Q: What surface of the target does this binder cover?

A: It covers a patch of an HTH hxlR-type domain-containing protein, made up of helices bearing several basic side chains, neighbouring strands and a proline-rich loop. All structures and binding effects here are computed, not measured.

Q: The target sequence is: MQNFHHTNDCPIRDILTRIGEKWPMLVLVTLHANGTMRFSDIQKSIADISQRMLTVTLRNLETDGLVSRKVYPEVPPRVEYKLTVTGQSLIPHIDALVGWALEHMPDILSRRKSRTA

The starting 71-residue minibinder is: GLSAKEILDIALDIYKKFIAAGGDDPKEFRKILKAIEPEIALFIFGEDDNNLDDLDDFVDYLDIKIEEENQ

The predicted pose of the binder on its target:
């Protein structure tokens, strides 16, 4: 896969860096499942994510145009997040990956367990 | 008194100093804000210290507000 080692010409490397980790994918799936959510509701839906990590994750997703953020001018301000059209278009691909994982992870976990002493 | 904008600006200024000092815990920020500006903290958070949802929402808002000012 020669393209993984080129700087600006490897979209697979770029997307893996940006959303190829558990927090971005879990946020996308959570927003897909629940629609528009306030920050604290997203955090409660994703076990073990810190406030800081969720802020960074949502900001990166917003920067990439996968999530939109809306601020209502109240005190304290109410902030809501939802998937954009582009973010929605990514969901079937994530669903395909999850489906693959559900099919193959029992065997993968079994092989992984046999490597521990 | 102070307008809503002035209240949020004071909280933002205190939050900037908190993160500059290495702060990273929303509960600690709330404690500091209550110590420095108890009336502003009361106005923003109310009296219910168990309301972490509004605290977490507000810290998310402040983090993004700082980024927008640095653009």
């Amino acid at each position: 896969m020669q393209n993984f080692h080129h700087t600006n010409d490897c979209p697979i490397r770029d997307i893996l860096t940006r959303i190829g980790e558990k927090w971005p994918m879990l946020v996308l799936v959570t927003l897909h499942a629940n629609g528009t959510m306030r920050f604290s509701d997203i955090q409660k839906s994703i076990a073990d994510i810190s406030q800081r990590m969720l802020t960074v994750t949502l900001r990166n997703l917003e920067t990439d145009g996968l999530v939109s953020r809306k601020v209502y001018p109240e005190v304290p301000p109410r902030v809501e997040y939802k998937l954009t059209v582009t973010g929605q278009s990514l969901i079937p691909h994530i669903d395909a990956l999850v489906g693959w994982a559900l099919e193959h992870m029992p065997d993968i976990l079994s092989r992984r367990k046999s490597r521990t002493a | 008194g102070l307008s809503a904008k002035e209240i949020l600006d004071i909280a933002l200024d205190i939050y900037k100093k908190f993160i500059a000092a290495g702060g990273d815990d929303p509960k600690e920020f709330r404690k500091i804000l209550k110590a420095i500006e108890p009336e502003i903290a009361l106005f923003i958070f109310g009296e219910d210290d168990n309301n972490l949802d509004d605290l977490d929402d507000f810290v998310d808002y402040l983090d993004i507000k700082i980024e927008e000012e640095n653009q």

How are variants compared?

A: Each makes one change to the best binder so far, called the reference, and is judged against it.

Q: Should glutamate 67 to leucine go into an affinity-maturation round?

A: It is optional; predicted binding seems unaffected. On the binder's fourth helix, Glu67 forms a salt bridge with target Arg59, whereas leucine only grazes target Thr55 and Arg59. The bridge appears dispensable here, and the reference stays.

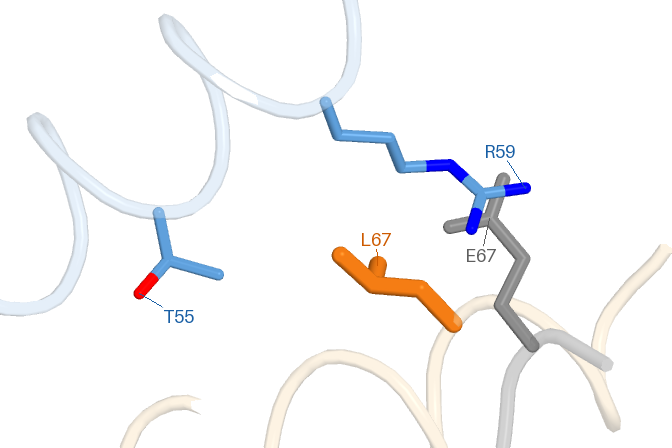
Glutamate 67 to leucine near target Thr55 and Arg59, with the old side chain gray, the new one orange and target residues blue. In every panel, a dashed line is a polar contact in that particular model; only those that persist from model to model count as bonds in the text.

Q: Would isoleucine 64 to glutamine count as affinity-maturing?

A: No, predicted affinity stays flat. Both side chains rest against target Arg69. Glutamine adds a hydrogen bond to target Arg59, but binder Glu67 loses its bridge there, perhaps an even trade.

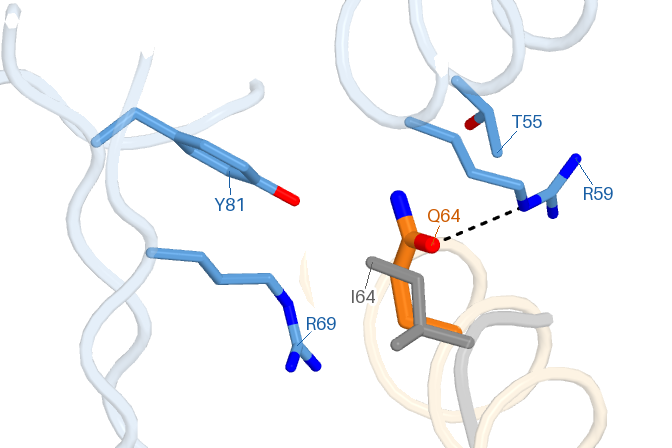
Isoleucine 64 to glutamine, with target Arg59 and Arg69.

Q: How would you characterise aspartate 57 to tyrosine?

A: Unfavourable: predicted binding suffers greatly. Binder Asp57 forms a salt bridge with target Arg38 and hydrogen-bonds to the backbone and side chain of target Ser40. The variant cannot be placed reliably, probably because a bulky, neutral ring cannot reproduce that network.

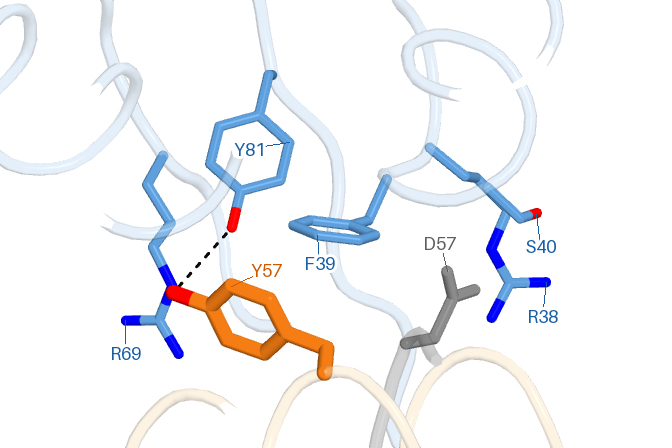
Aspartate 57 to tyrosine, with target Arg38, Phe39 and Ser40.

Q: With glutamate 67 to valine, is binding increased, decreased or unchanged?

A: Unchanged, as modelled. Valine gives up the salt bridge but still leans on target Arg59, which seems sufficient in this design.

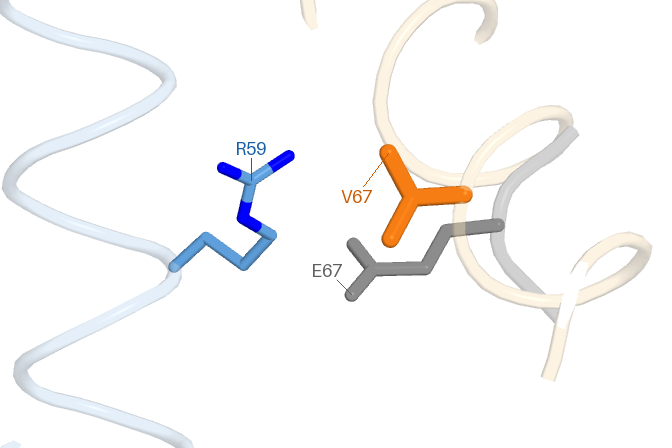
Glutamate 67 to valine, with target Arg59.

Q: Does isoleucine 44 to tryptophan belong in a maturation round?

A: No; it is predicted to undermine binding severely. Ile44, on the binder's third helix, only brushes target Val75 and Pro76. Tryptophan yields no dependable arrangement of the complex, so crowding is only a guess at the cause.

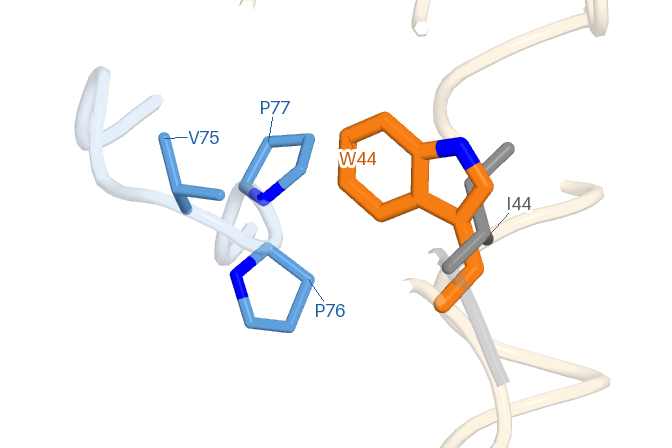
Isoleucine 44 to tryptophan, with target Val75, Pro76 and Pro77.

Q: Would aspartate 56 to tyrosine mature affinity?

A: Yes, predicted affinity rises greatly, and this becomes the reference. On the fourth helix, tyrosine keeps aspartate's contacts with target Phe39 and Gln51 and also reaches Gln43. Its ring probably covers this uncharged patch better than a small acid can. Nearby, binder Asp57 gains a hydrogen bond to the target Phe39 backbone, while binder Asp54 loses its salt bridge to target Arg38.

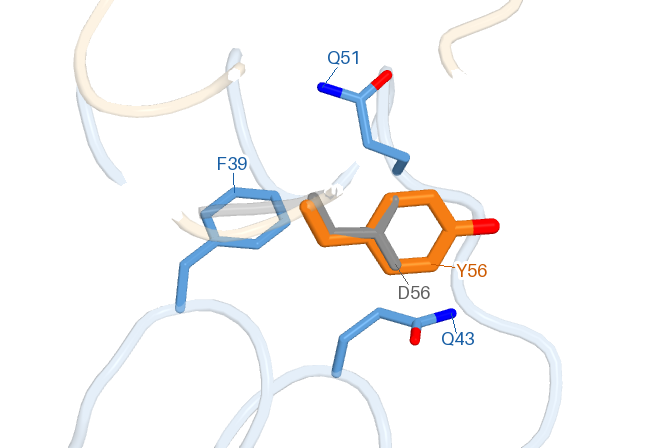
Aspartate 56 to tyrosine, with target Phe39, Gln43 and Gln51.

Q: What is the effect of aspartate 54 to asparagine?

A: Neutral: computed binding is unaltered. Neither residue holds a lasting target contact in this background, so the charge appears to matter little.

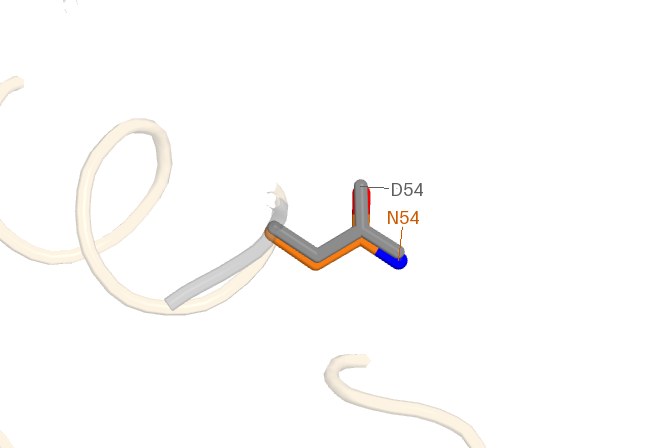
Aspartate 54 to asparagine, with no target residue close enough to draw.

Q: How would you classify binding after isoleucine 64 to glutamate?

A: Sharply decreased, in the prediction. Isoleucine lies against target Arg69 and Val79, and with glutamate no trustworthy pose emerges. Despite the nearby arginine, this partly nonpolar site may tolerate charge poorly.

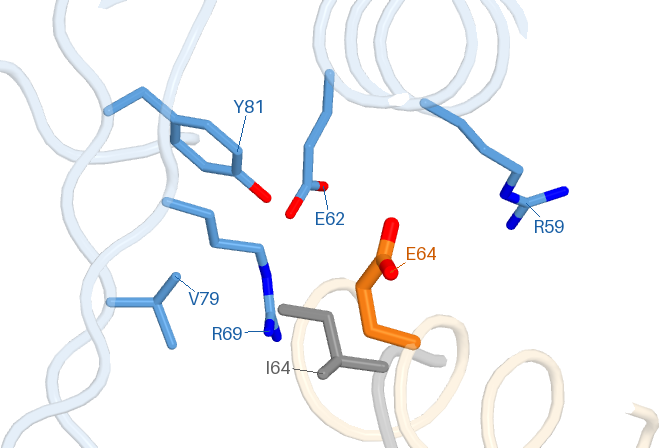
Isoleucine 64 to glutamate, with target Glu62, Arg69 and Val79.

Q: Should phenylalanine 58 to leucine be taken forward?

A: Yes; it seems to boost predicted binding, and it joins Tyr56 in the reference. Phenylalanine touches target Pro76, whereas leucine sits on Pro77. Binder Ile7 and Leu8 gain contact with target Val75, and Leu8 with target Pro73, so the smaller residue may let the loop settle against the binder's first helix.

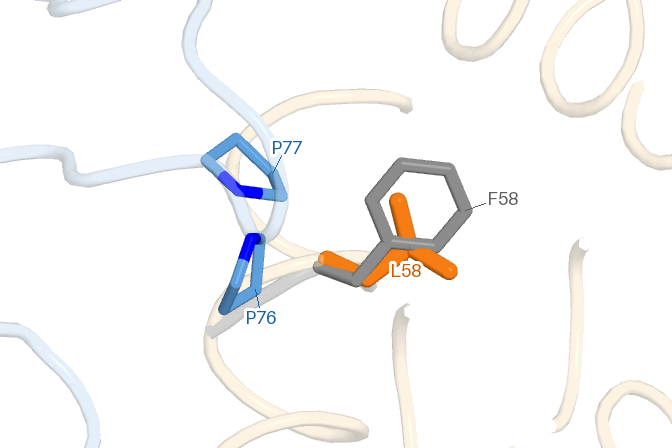
Phenylalanine 58 to leucine, with target Pro76 and Pro77.

Q: Is leucine 8 to lysine an affinity-maturing change?

A: No, it erodes predicted affinity. Leucine nestles against target Pro73, Val75 and Pro77. Lysine keeps the latter two, but both it and binder Tyr61 lose the first. These nonpolar loop residues probably prefer a hydrophobic partner.

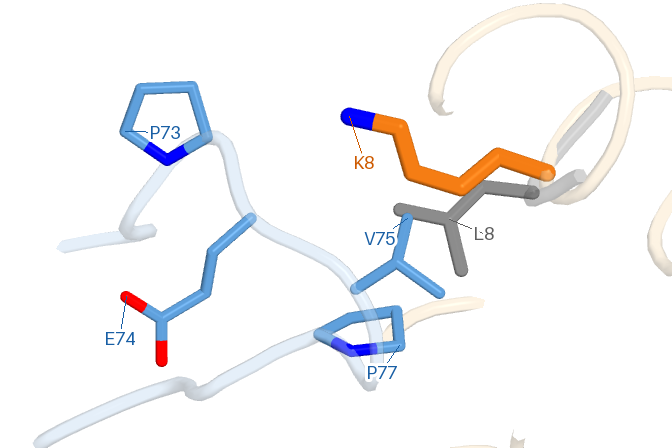
Leucine 8 to lysine, with target Pro73, Val75 and Pro77.

Q: Characterise the effect of aspartate 60 to valine.

A: Very unfavourable: modelled binding suffers badly. Aspartate contacts target Phe39, pairs with Arg59 and hydrogen-bonds to Tyr81. Valine touches target Phe39 and Val79 but makes neither polar link, and packing alone apparently cannot compensate.

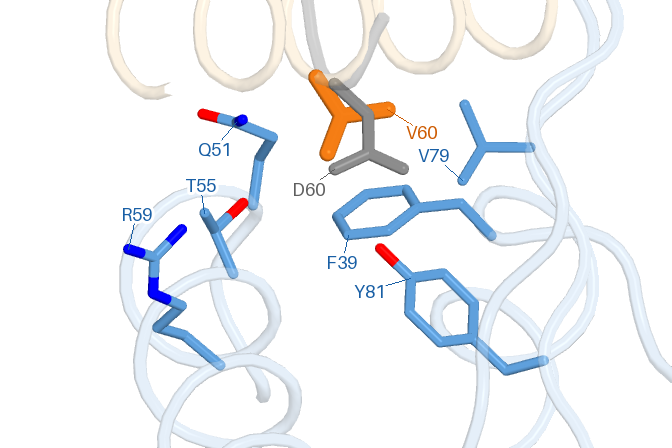
Aspartate 60 to valine, with target Phe39, Arg59, Val79 and Tyr81.

Q: Does glutamate 67 to tryptophan leave binding increased, decreased or unchanged?

A: Unchanged, by prediction. Tryptophan lies against target Arg59 without the salt bridge. Other shifts may cancel out: binder Tyr15 gains a hydrogen bond to target Arg52, while binder Asp57 loses one to target Ser40.

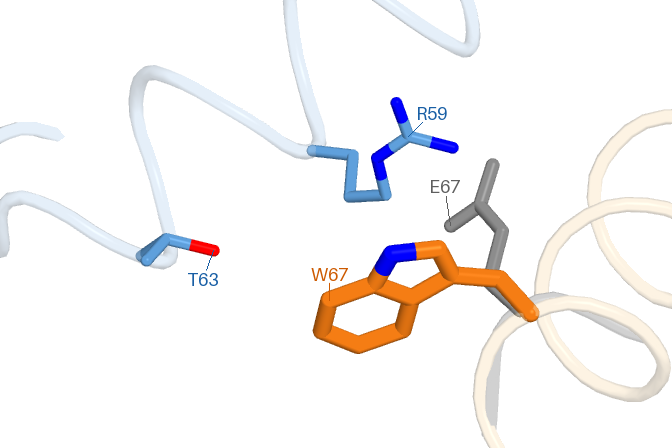
Glutamate 67 to tryptophan, with target Arg59 and Thr63 and the old binder overlaid on the new pose.

Q: Should a maturation round include phenylalanine 43 to tyrosine?

A: That is optional; computed binding seems unaffected. Either ring meets target Val75 from the binder's third helix, and the added hydroxyl finds no target partner.

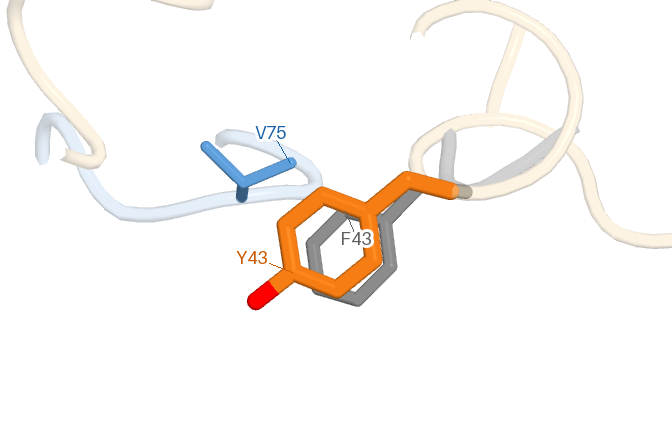
Phenylalanine 43 to tyrosine, with target Val75.

Q: Would aspartate 60 to glutamate be considered affinity-maturing?

A: Yes, it matures predicted affinity, and Glu60 joins Tyr56 and Leu58 in the reference. Glutamate preserves the links to target Phe39, Arg59 and Tyr81, adding contact with Val79 and a hydrogen bond to Thr55. The extra methylene plausibly gives the same charge a better reach.

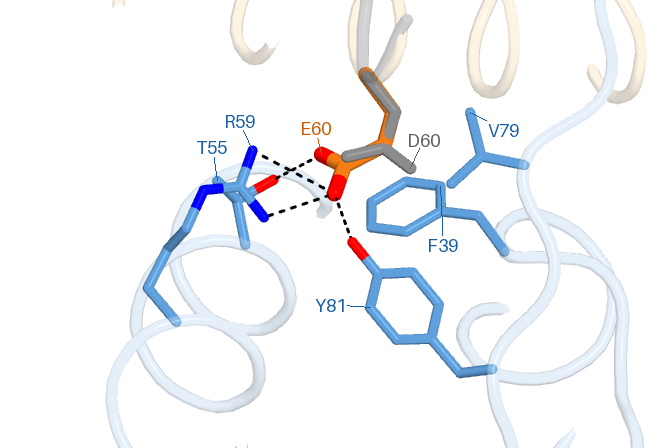
Aspartate 60 to glutamate, with target Thr55, Arg59, Val79 and Tyr81.

Q: How would you describe the effect of tyrosine 61 to tryptophan?

A: Unfavourable: binding is expected to suffer heavily. Tryptophan retains tyrosine's contacts with target Val71, Pro73 and Pro77 and adds Val79. However, binder Asp57 loses its packing against target Arg38 and Arg78 and its hydrogen bond to the Val79 backbone. The larger ring may fit at its neighbour's expense.

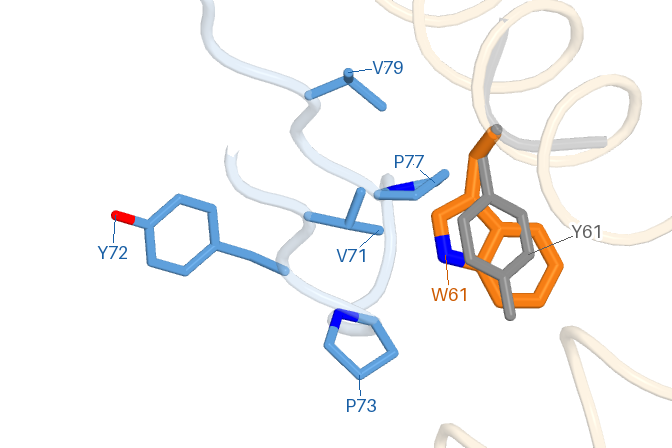
Tyrosine 61 to tryptophan, with target Val71, Pro73, Pro77 and Val79.

Q: Classify the effect of glutamate 67 to leucine on the current reference.

A: Predicted binding is greatly decreased, although this change is neutral in the starting design. Leucine still touches target Arg59 without the bridge, while binder Leu8 loses target Pro73 and binder Asp57 loses a hydrogen bond to target Ser40. The tryptophan variant at this position tolerates those same losses, so the contacts do not readily explain the drop.

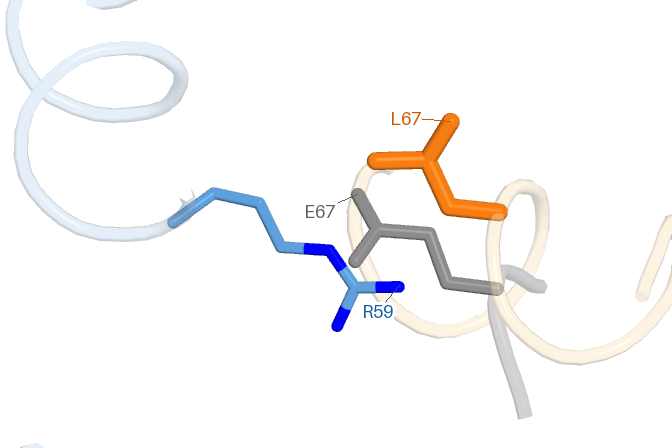
Glutamate 67 to leucine, with target Arg59.

Q: Should leucine 8 to glutamate go into a maturation round?

A: No; it seems to undermine modelled binding badly. Leucine's fit against target Pro73, Val75 and Pro77 dwindles to a glancing touch on Pro73. Glutamate may fare worse than lysine because it offers less hydrocarbon for packing.

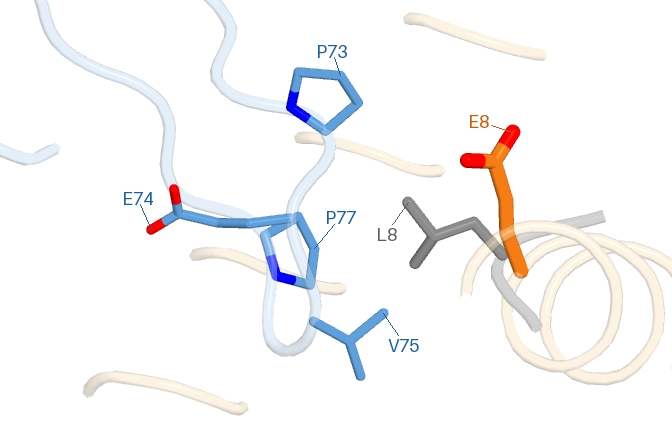
Leucine 8 to glutamate, with target Pro73, Glu74, Val75 and Pro77.

Q: Would isoleucine 64 to arginine mature affinity?

A: No, predicted affinity erodes steeply. Isoleucine fits against target Arg69, Val71 and Val79. Arginine bridges to target Glu62 and hydrogen-bonds to Tyr81, but leaves both valines and brings its positive charge beside target Arg69. Binder Glu60 also loses its links to target Thr55 and Arg59, so the new bonds probably cost more than they supply.

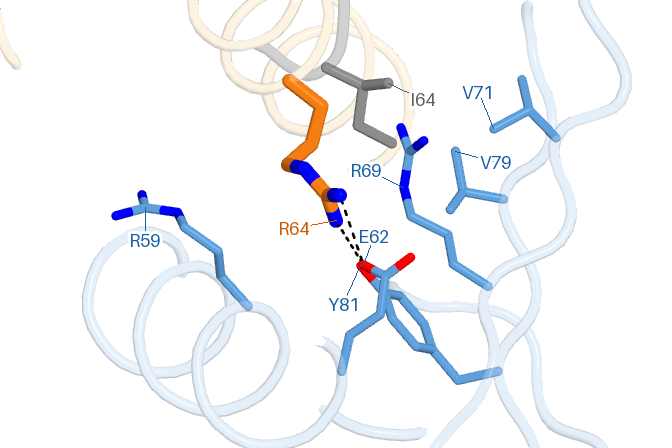
Isoleucine 64 to arginine, with target Glu62, Arg69 and Tyr81.

Q: Which design is best overall?

A: The one combining aspartate 56 to tyrosine, phenylalanine 58 to leucine and aspartate 60 to glutamate. It is predicted to bind far better than the start, with a confidently modelled interface.

Its sequence is: GLSAKEILDIALDIYKKFIAAGGDDPKEFRKILKAIEPEIALFIFGEDDNNLDDLYDLVEYLDIKIEEENQ

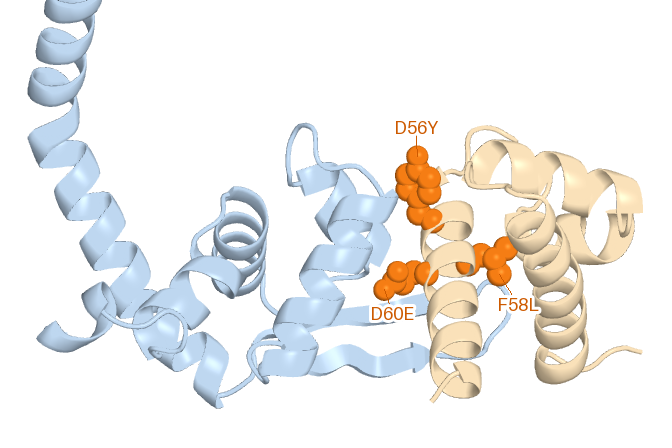
The final complex, with the target pale blue, the binder pale orange and side chains that differ from the start as orange spheres.

Q: What does this target want from a binder?

A: The predictions favour an interface carried mainly by the binder's fourth helix, with acids at its polar sites: Asp57 for target Arg38 and Ser40, and Glu60 for target Thr55, Arg59 and Tyr81. Binder Tyr56 suits the uncharged patch around target Phe39. Against the target's proline-rich loop and adjoining strands, they favour moderately sized, largely nonpolar binder residues: Leu58, Tyr61 and Ile64, joined by Leu8 from the first helix.

On the binder, they disfavour charge at positions 8 and 64, tryptophan at 44 and 61, and trading the acids for tyrosine at 57 or valine at 60. Positions 43 and 54 accept conservative changes. Position 67 is often tolerant, but glutamate looks safest, since a change that is neutral in one design can be costly in another.